Scientist: The target is an Activator of Hsp90 ATPase homolog 1-like protein from Bacteroidota: MERVKFTSEFICRASPNIVYQFLTDPACLTRWFCDEVDINDQTYTFVWEGSAEIAELIEDKEGVMVRFAWEDADDDDEYLEFSITKSPVTGETIVYVTDFADDDEVDDQRALWESQLQRMKAKMGG

The starting binder is an antibody Fv: VH: QVQLQQWGAGLLKPSETLSLTCAVYGGDLFDATLSWIRQPPGKGLEWIGEITPTGSTRYNPSLKSRVTMSVDTSKNQFSLKVSSVTAADTAVYFCARSIFGRYQFQVWGKGTTVTVSS VL: QSVLTQPPSASGTPGQRVSISCSGSSSDFGKSKVWWYQQLPGTAPKLLIFNNKRRPSGVPDRFSGSKSGTSASLAISGLRSEDEADYYCAARDKSLKATVFGTGTKVTVL

In silico complex, binder last:
Amino acid sequence: MERVKFTSEFICRASPNIVYQFLTDPACLTRWFCDEVDINDQTYTFVWEGSAEIAELIEDKEGVMVRFAWEDADDDDEYLEFSITKSPVTGETIVYVTDFADDDEVDDQRALWESQLQRMKAKMGG
Amino acid sequence: QVQLQQWGAGLLKPSETLSLTCAVYGGDLFDATLSWIRQPPGKGLEWIGEITPTGSTRYNPSLKSRVTMSVDTSKNQFSLKVSSVTAADTAVYFCARSIFGRYQFQVWGKGTTVTVSS
Amino acid sequence: QSVLTQPPSASGTPGQRVSISCSGSSSDFGKSKVWWYQQLPGTAPKLLIFNNKRRPSGVPDRFSGSKSGTSASLAISGLRSEDEADYYCAARDKSLKATVFGTGTKVTVL
């Protein structure tokens, strides 16, 4: 199996600054992404159902882009990235999620991101 | 926290179909992969198969011809069927949940004992 | 069907260190991540170690995992009577697209 990079696009009404807050702030992250999170400097410890995953925030451009490197990534070049833009046509916010998966698991991982980002959109709209 | 509750018929005759259900409480169906694992009396664990967030199924090759898994999204429930059972299918059957398609099995049901009589 | 081989038993006295090996086929296992499960008598398995060496919340640090090449190991330091249980490794077999459990190790505290 080969590792494949993929990107998914999501559209929401929240401003780029609000989306950025939901990607970086622990009080926001626990509303959609994880059960618990602890942040120490640039190190994020996310917990799902008792299992912790450690990531370093390696790129941080406020309102524009965040990139996480998982401590246990299959390849040191892999990352999880969120980038944020505004549509020049509609004015809506576009969120791009870039991730990596085994080639036969990309569709499953994309579906997981679609589910999670729908939860984020709901929390930002409420 | 997420909890799994499982149930189904515990006593079967040879050639019947085993049918078990696992319900997810406190979690989303589409956040995780659900697996079925069995354990014959006094023996080790055997992975039966999984159903993924996209509805795709993967089965243990040794069981694939007899196994069907499905999901009922309106009830937040997963089902396992094993056809043409024999005494070799006597085991405790567990459902288990893994977040993000990671095969960690963070949450387990308590198990359902299935006995196939002669 | 792939096999992950573990010793059938291991034992120690309280306070000692016990190690359990887990070995798979050389071609696929060398790059696979390994999980470890503890199963107390009459209960469902519990995740003990994931991704070779990580501990979930609530697992004491006297449990440690490692992996080198085609062999993985679970170590229990400071052995206690409550550690008497069955222990299973697990890994993904990518060619079969299946999860494989190890043969299991019964740990006895003397």
């Amino acid at each position: 199996m080969e590792r494949v990079k993929f990107t998914s696009e999501f559209i929401c009404r929240a401003s780029p600054n609000i989306v950025y807050q939901f990607l970086t702030d622990p009080a926001c992250l626990t509303r959609w992404f994880c059960d618990e999170v602890d942040i120490n400097d640039q190190t994020y410890t996310f917990v799902w159902e008792g299992s912790a995953e450690i990531a370093e925030l390696i790129e941080d451009k406020e309102g524009v882009m965040v990139r996480f490197a998982w401590e246990d990534a299959d390849d040191d070049d892999e990352y999880l990235e969120f980038s944020i833009t505004k549509s020049p046509v509609t004015g809506e916010t576009i969120v791009y999620v870039t991730d990596f998966a085994d080639d036969d698991e990309v569709d499953d991982q994309r579906a997981l991101w679609e589910s999670q980002l729908q939860r984020m959109k709901a929390k930002m709209g409420g | 926290q997420v909890q799994l509750q499982q149930w189904g018929a515990g006593l079967l005759k040879p050639s019947e179909t085993l049918s078990l259900t696992c319900a997810v409480y406190g979690g989303d169906l589409f956040d995780a992969t659900l697996s079925w694992i069995r354990q014959p009396p006094g023996k080790g664990l055997e992975w039966i198969g999984e159903i993924t967030p996209t509805g795709s199924t993967r089965y243990n090759p040794s069981l694939k011809s007899r196994v069907t898994m499905s999901v009922d999204t309106s009830k937040n429930q997963f089902s396992l069927k094993v056809s043409s059972v024999t005494a070799a299918d006597t085991a405790v059957y567990f459902c288990a949940r893994s977040i993000f398609g990671r095969y960690q099995f963070q949450v387990w049901g308590k198990g359902t004992t299935v006995t196939v009589s002669s | 069907q792939s096999v992950l081989t573990q010793p059938p038993s291991a034992s120690g006295t309280p306070g000692q260190r016990v190690s359990i090996s887990c070995s798979g086929s050389s071609s696929d296992f060398g790059k696979s991540k390994v999980w470890w499960y503890q199963q107390l008598p009459g209960t469902a398995p519990k995740l003990l170690i994931f991704n070779n060496k990580r501990r979930p919340s609530g697992v004491p640090d006297r449990f440690s995992g490692s992996k080198s090449g085609t062999s993985a190991s679970l170590a229990i330091s400071g052995l206690r009577s409550e550690d008497e249980a069955d222990y299973y490794c697990a890994a993904r077999d990518k060619s079969l697209k299946a999860t494989v459990f190890g043969t299991g190790t019964k740990v006895t505290v003397l």

What is the site like?

Colleague: It is largely acidic, with Glu49, Glu53, Asp72, Glu105 and Asp108 alongside hydrophobic residues such as Trp48, Trp70 and Leu112. Target residues take no prefix, while H: and L: mark the binder's heavy and light chains, each numbered sequentially rather than by an antibody scheme. Every structure and effect on binding here comes from computation, not experiment.

Scientist: Does the first mutation, L:Lys33→Tyr, make the binder less effective?

Colleague: Yes, it is predicted to be less effective. In CDR-L1, the lysine forms a salt bridge with Asp74 and a hydrogen bond to the Asp72 backbone. The variant has no reliable pose, but losing the positive charge is a plausible cause.

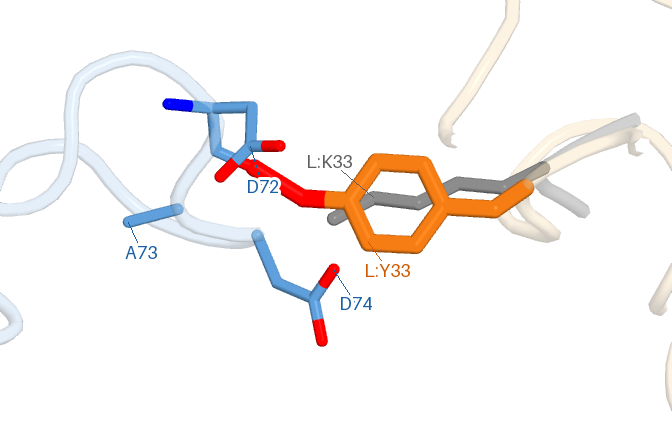
L:Lys33→Tyr is shown near Asp72 and Asp74, with the old side chain gray, the new one orange and target residues blue. Each close-up shows one of several predicted models, with close polar atoms joined by dashes; the discussion ignores those that don't recur across predictions.

Scientist: Does H:Phe30→Pro compromise binding relative to the baseline, our best design so far?

Colleague: Yes, it compromises predicted binding. This CDR-H1 phenylalanine only grazes Leu112 and Ser115, and the variant cannot be placed confidently. Such light contacts explain little; proline may distort the loop.

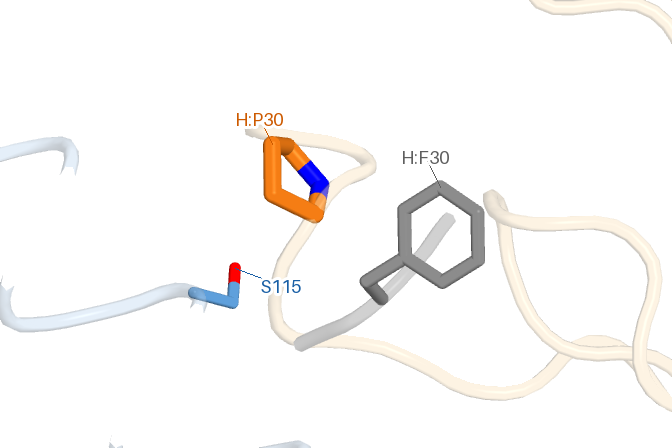
H:Phe30→Pro is shown with Ser115.

Scientist: Does H:Gln104→Met impair binding?

Colleague: Yes, modelled binding is impaired. The glutamine, in CDR-H3, just brushes Ser51 and Glu53. Methionine may suit these polar neighbours less well, though its pose is too uncertain to tell.

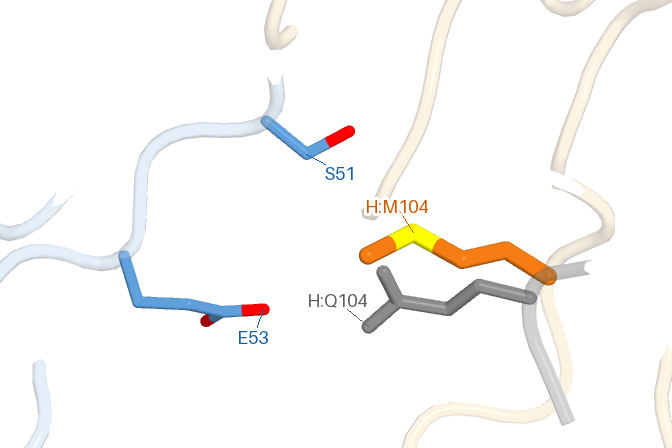
H:Gln104→Met is shown with Ser51 and Glu53.

Scientist: Is binding enhanced by H:Arg97→Asn?

Colleague: No, it is predicted to diminish. At the base of CDR-H3, arginine lies against Glu49 and pairs with its charge. The shorter, neutral asparagine cannot form that salt bridge, and no dependable pose emerges.

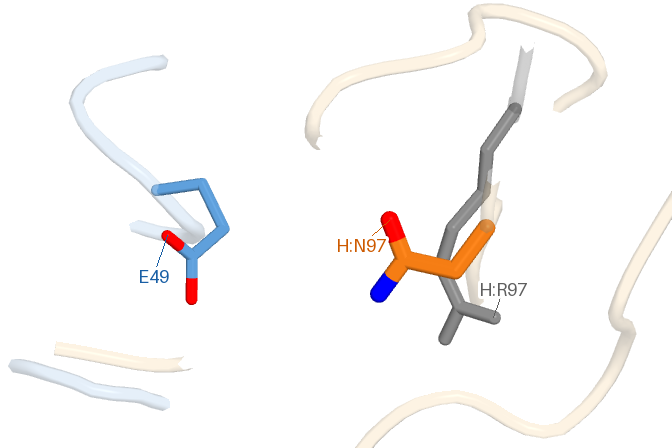
H:Arg97→Asn is shown with Glu49.

Scientist: Real talk, is H:Ile99→Pro bad news for binding?

Colleague: No, the prediction is about neutral. This CDR-H3 isoleucine rests against Trp48 and Glu49, whereas proline only skims Glu49, so that packing seems dispensable. The starting design remains the baseline.

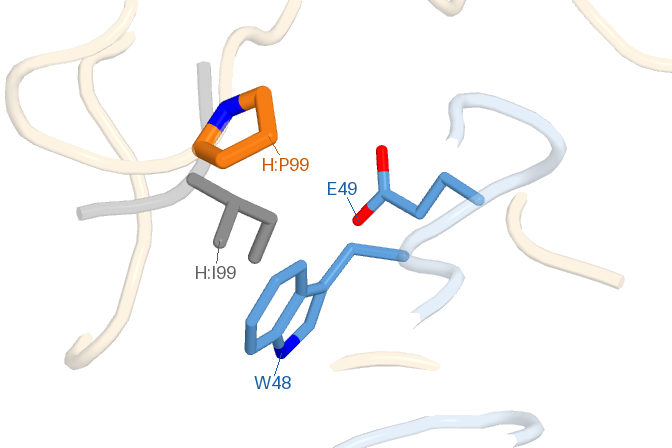
H:Ile99→Pro is shown with Trp48 and Glu49.

Scientist: In which direction does H:Gly101→Arg push binding?

Colleague: Upward, in the prediction. Glycine hardly reaches Leu112, while arginine extends from CDR-H3 to lie against Glu53 and Trp70 and form salt bridges with Glu53 and Asp72. A long, positively charged side chain seems well suited to this aromatic and acidic patch. The mutation joins the baseline.

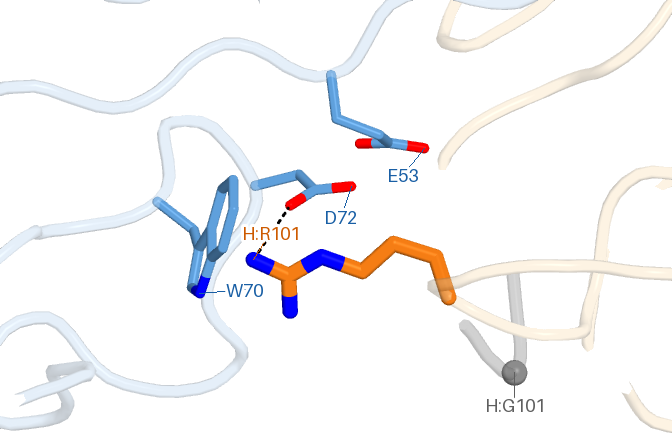
H:Gly101→Arg is shown with Glu53, Trp70 and Asp72, the old binder overlaid on the new pose.

Scientist: Does H:Arg102→Leu, next door, render the binder less effective?

Colleague: No, it is modelled as about equally effective. A hydrogen bond to Gln109 gives way to packing against Glu53, and H:Phe100 gains contact with Gln109 and Leu112. These changes may cancel out, and the baseline keeps arginine.

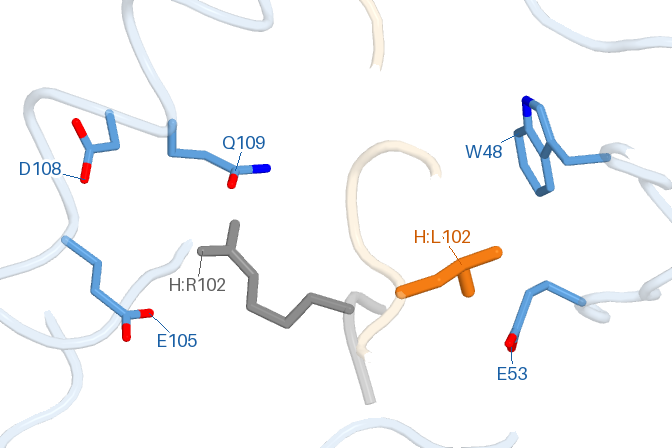
H:Arg102→Leu is shown with nearby residues including Glu53 and Gln109.

Scientist: Do H:Asp31→Gln and H:Thr52→Asp together compromise binding?

Colleague: Yes, the pair compromises computed binding. In CDR-H1, H:Gln31 trades a salt bridge with Arg119 for contact with Leu112 and a hydrogen bond to Gln116. In CDR-H2, a threonine lightly touching Asp108 becomes a negative charge close to it. The lost bridge or the repulsion could be responsible; this step cannot separate them.

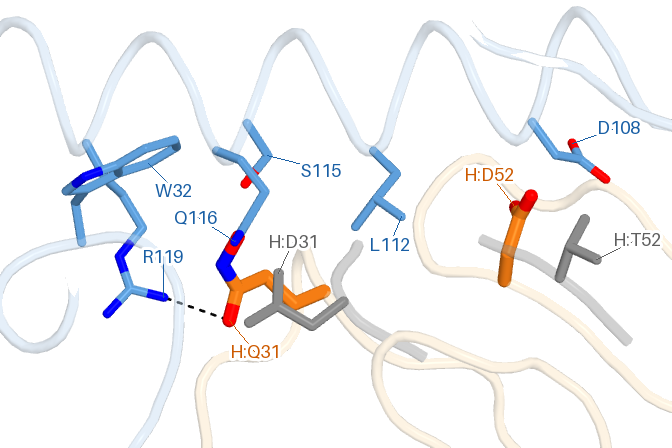
H:Asp31→Gln and H:Thr52→Asp are shown with Asp108, Leu112, Gln116 and Arg119.

Scientist: Does H:Ile99→Glu impair binding?

Colleague: Yes, predicted binding is severely impaired. Isoleucine sits against Trp48 and Glu49, while the variant has no trustworthy pose. Since proline is tolerated here, a negative charge beside Glu49 is a likelier culprit than lost packing.

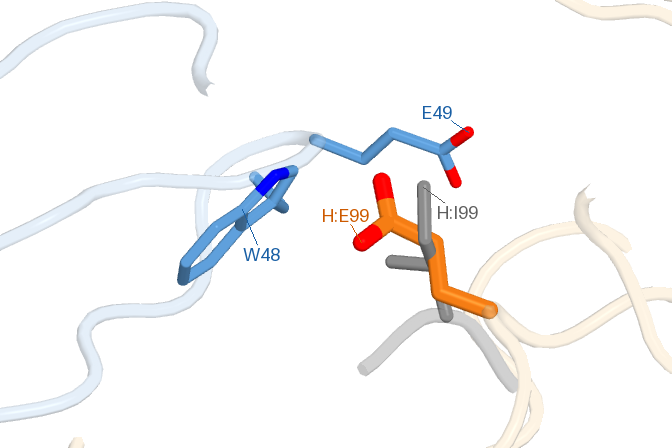
H:Ile99→Glu is shown with Trp48 and Glu49.

Scientist: Is binding enhanced by combining H:Arg101→Tyr with L:Lys97→Glu?

Colleague: No, it is expected to fall sharply. Tyrosine cannot keep the arginine's salt bridges to Glu53 and Asp72, and glutamate reverses the CDR-L3 charge that pairs with Asp104. Both plausibly worsen the charge match, but the pose is uncertain and neither can be blamed alone.

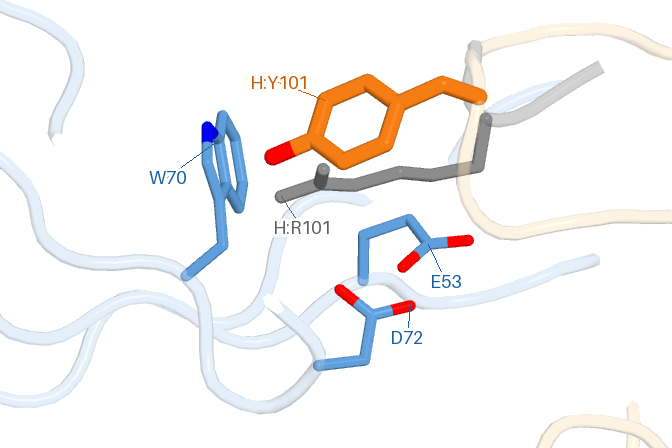
H:Arg101→Tyr is shown with Glu53, Trp70 and Asp72, the variant overlaid on the earlier pose.

Scientist: Is H:Tyr103→Lys bad news for binding?

Colleague: No, it's roughly neutral news in the model. In this baseline the CDR-H3 tyrosine only grazes Glu105, and lysine does the same, forming no salt bridge despite its charge. Tyrosine stays.

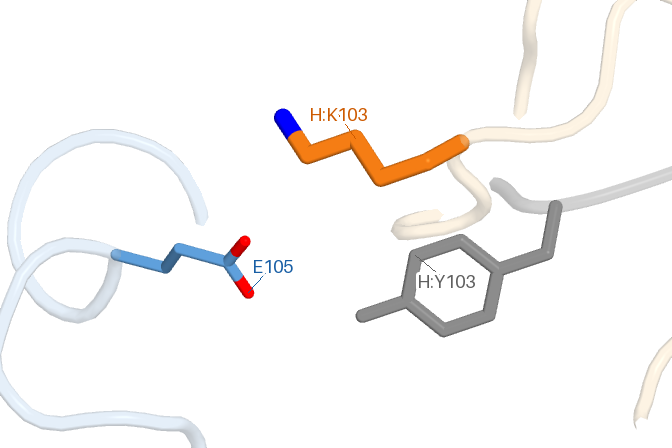
H:Tyr103→Lys is shown with Glu105.

Scientist: Which way does L:Phe50→Asn push binding?

Colleague: Upward, by prediction. The framework phenylalanine presses against Ser51 and Ala52, while asparagine just brushes Ala52 and Glu53. Elsewhere, H:Arg101 gains a hydrogen bond to Gln109 and H:Arg102 a salt bridge with Asp72, although H:Asp31 loses its bridge to Arg119. The smaller, polar residue may let the interface settle differently. It is carried forward.

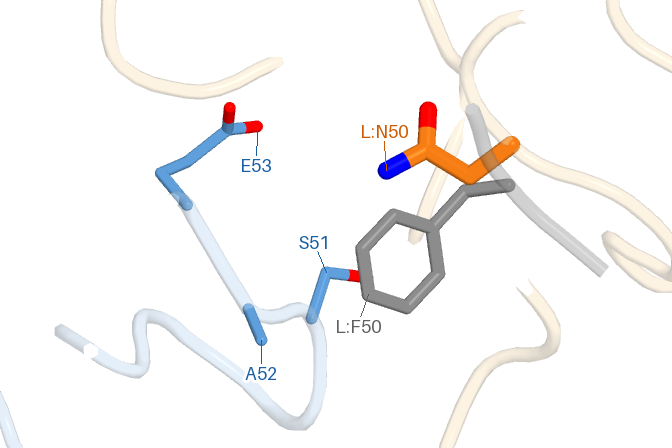
L:Phe50→Asn is shown with Ser51, Ala52 and Glu53.

Scientist: Does H:Ser56→Asn make the binder less effective?

Colleague: No, it is predicted to be about as effective. Asparagine turns a faint CDR-H2 contact with Asp108 into a hydrogen bond, which may merely replace bonds to water. The baseline retains serine.

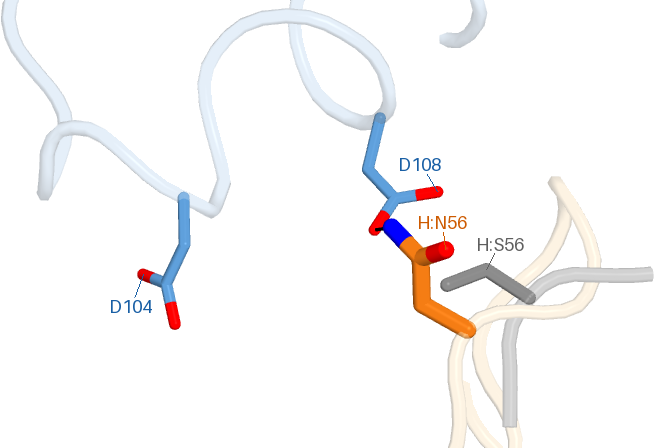
H:Ser56→Asn is shown with Asp104 and Asp108.

Scientist: Does H:Thr33→Tyr compromise binding relative to the baseline?

Colleague: No, it's a computed improvement, and it is kept. This CDR-H1 threonine has no consistent target contact, and tyrosine only skims Asp108 and Leu112, so the benefit may be indirect. H:Pro53 now rests against those residues, and H:Val2 gains a backbone hydrogen bond to Glu49. The gain comes despite lost links from H:Arg58 to Asp104, H:Arg97 to Glu49 and H:Arg101 to Gln109.

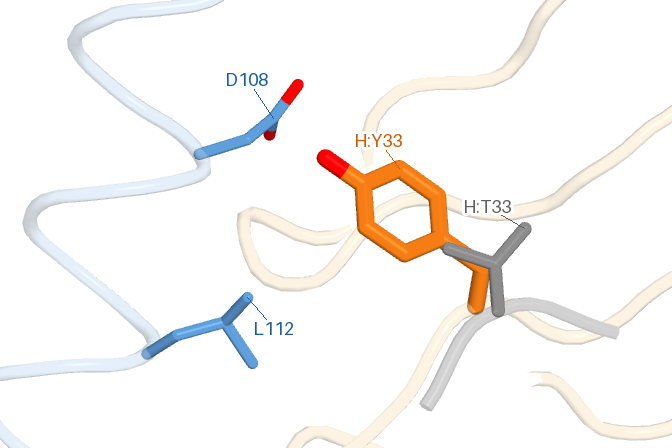
H:Thr33→Tyr is shown with Asp108 and Leu112.

Scientist: Do H:Phe30→Asn and H:Ile99→Gln together impair binding?

Colleague: No, they improve modelled binding. H:Asn30 replaces a marginal touch on Leu112 with a hydrogen bond to Ser115, while H:Gln99 preserves the packing against Trp48 without adding charge. Other contacts shift too: H:Asp28 gains a salt bridge with Arg119, while H:Phe100 leaves Glu53. Neither mutation can take sole credit, and both enter the baseline.

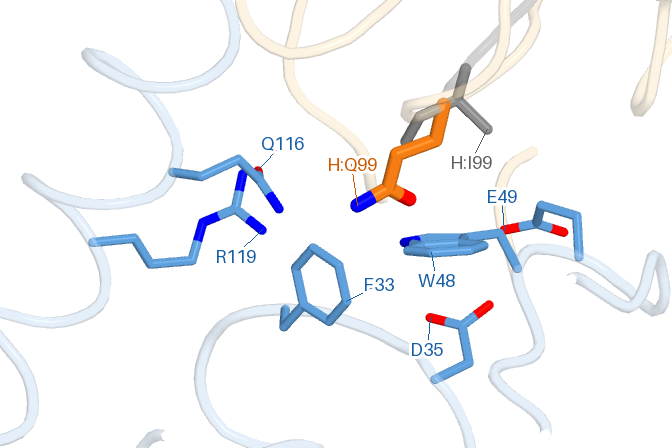
H:Ile99→Gln is shown with nearby residues including Trp48 and Glu49.

Scientist: Is binding enhanced by L:Arg54→Lys?

Colleague: No, predicted binding is diminished. In CDR-L2, arginine lies against Ile54 and pairs with Glu71. Lysine instead pairs with Glu53 and Asp72 and hydrogen-bonds to the Ala52 backbone, while H:Arg102 loses its bridge to Glu105 amid other shifts. The charge is unchanged, so arginine's reach and shape probably matter.

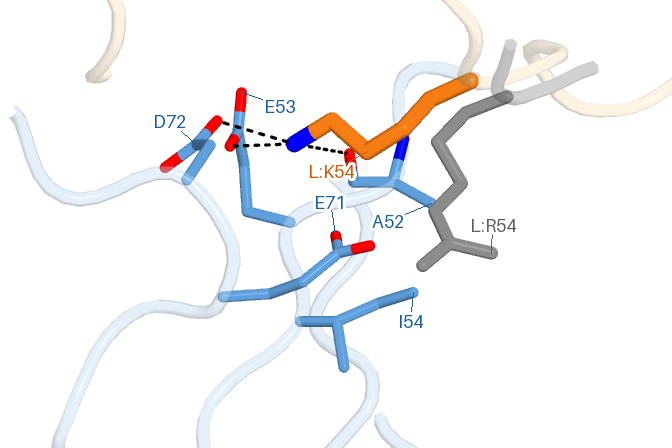
L:Arg54→Lys is shown with Ala52, Glu53, Ile54, Glu71 and Asp72.

Scientist: Real talk, is H:Tyr103→Arg bad news?

Colleague: Yes, predicted binding suffers badly. In the current baseline, tyrosine both lies against Glu105 and hydrogen-bonds to it. Arginine makes a salt bridge instead, and CDR-H2 contacts rearrange: H:Arg58 gains a bridge to Asp108, but H:Ser56 loses its hydrogen bond there and H:Thr54 leaves Ala111. The ring may now help hold the pose, though the contacts don't fully explain so large a drop.

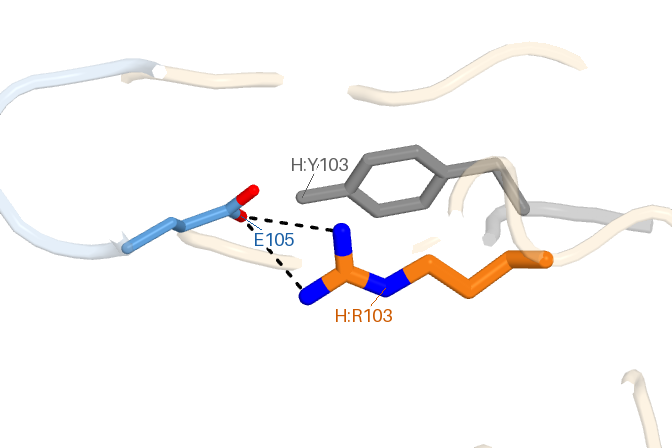
H:Tyr103→Arg is shown with Glu105.

Scientist: Which design is best overall?

Colleague: The one carrying H:Phe30→Asn, H:Thr33→Tyr, H:Ile99→Gln, H:Gly101→Arg and L:Phe50→Asn. It has a confidently modelled interface and is predicted to bind far better than the start: VH: QVQLQQWGAGLLKPSETLSLTCAVYGGDLNDAYLSWIRQPPGKGLEWIGEITPTGSTRYNPSLKSRVTMSVDTSKNQFSLKVSSVTAADTAVYFCARSQFRRYQFQVWGKGTTVTVSS VL: QSVLTQPPSASGTPGQRVSISCSGSSSDFGKSKVWWYQQLPGTAPKLLINNNKRRPSGVPDRFSGSKSGTSASLAISGLRSEDEADYYCAARDKSLKATVFGTGTKVTVL

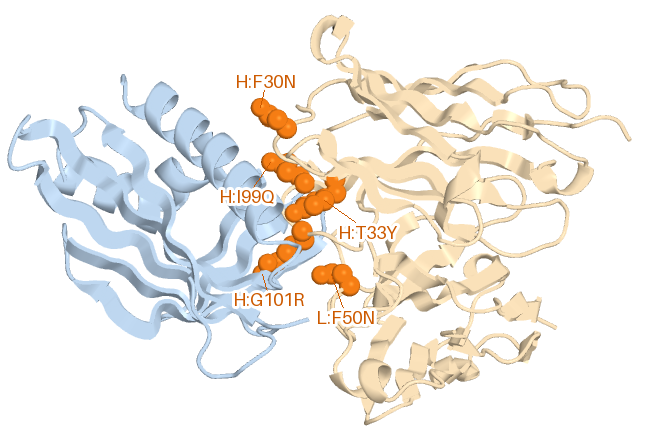
The final complex shows the target in pale blue, the binder in pale orange and the changed side chains as orange spheres.

Scientist: So what does this target want from a binder?

Colleague: The predictions favor well-placed positive charges around an aromatic contact. H:Phe100 nestles among Phe33, Trp48, Trp70, Leu112 and Trp113. H:Arg101 and L:Arg54 combine packing with salt bridges to Glu53 and Glu71 respectively, while L:Lys33 meets Asp72 and L:Lys97 meets Asp104. H:Tyr103 supplies a ring and a hydrogen bond at Glu105, and small hydroxyl side chains in CDR-H2 bond to Asp108. Acidic residues have a place opposite Arg119, as H:Asp28 and H:Asp31 show.

They also favor the smaller, polar L:Asn50, the bulkier H:Tyr33 and, as a pair, the neutral amides H:Asn30 and H:Gln99, with H:Arg97 and H:Gln104 left in place. They argue against negative charge near Glu49 and possibly Asp108, proline at heavy-chain position 30, and trading a well-packed side chain for another just to gain a salt bridge.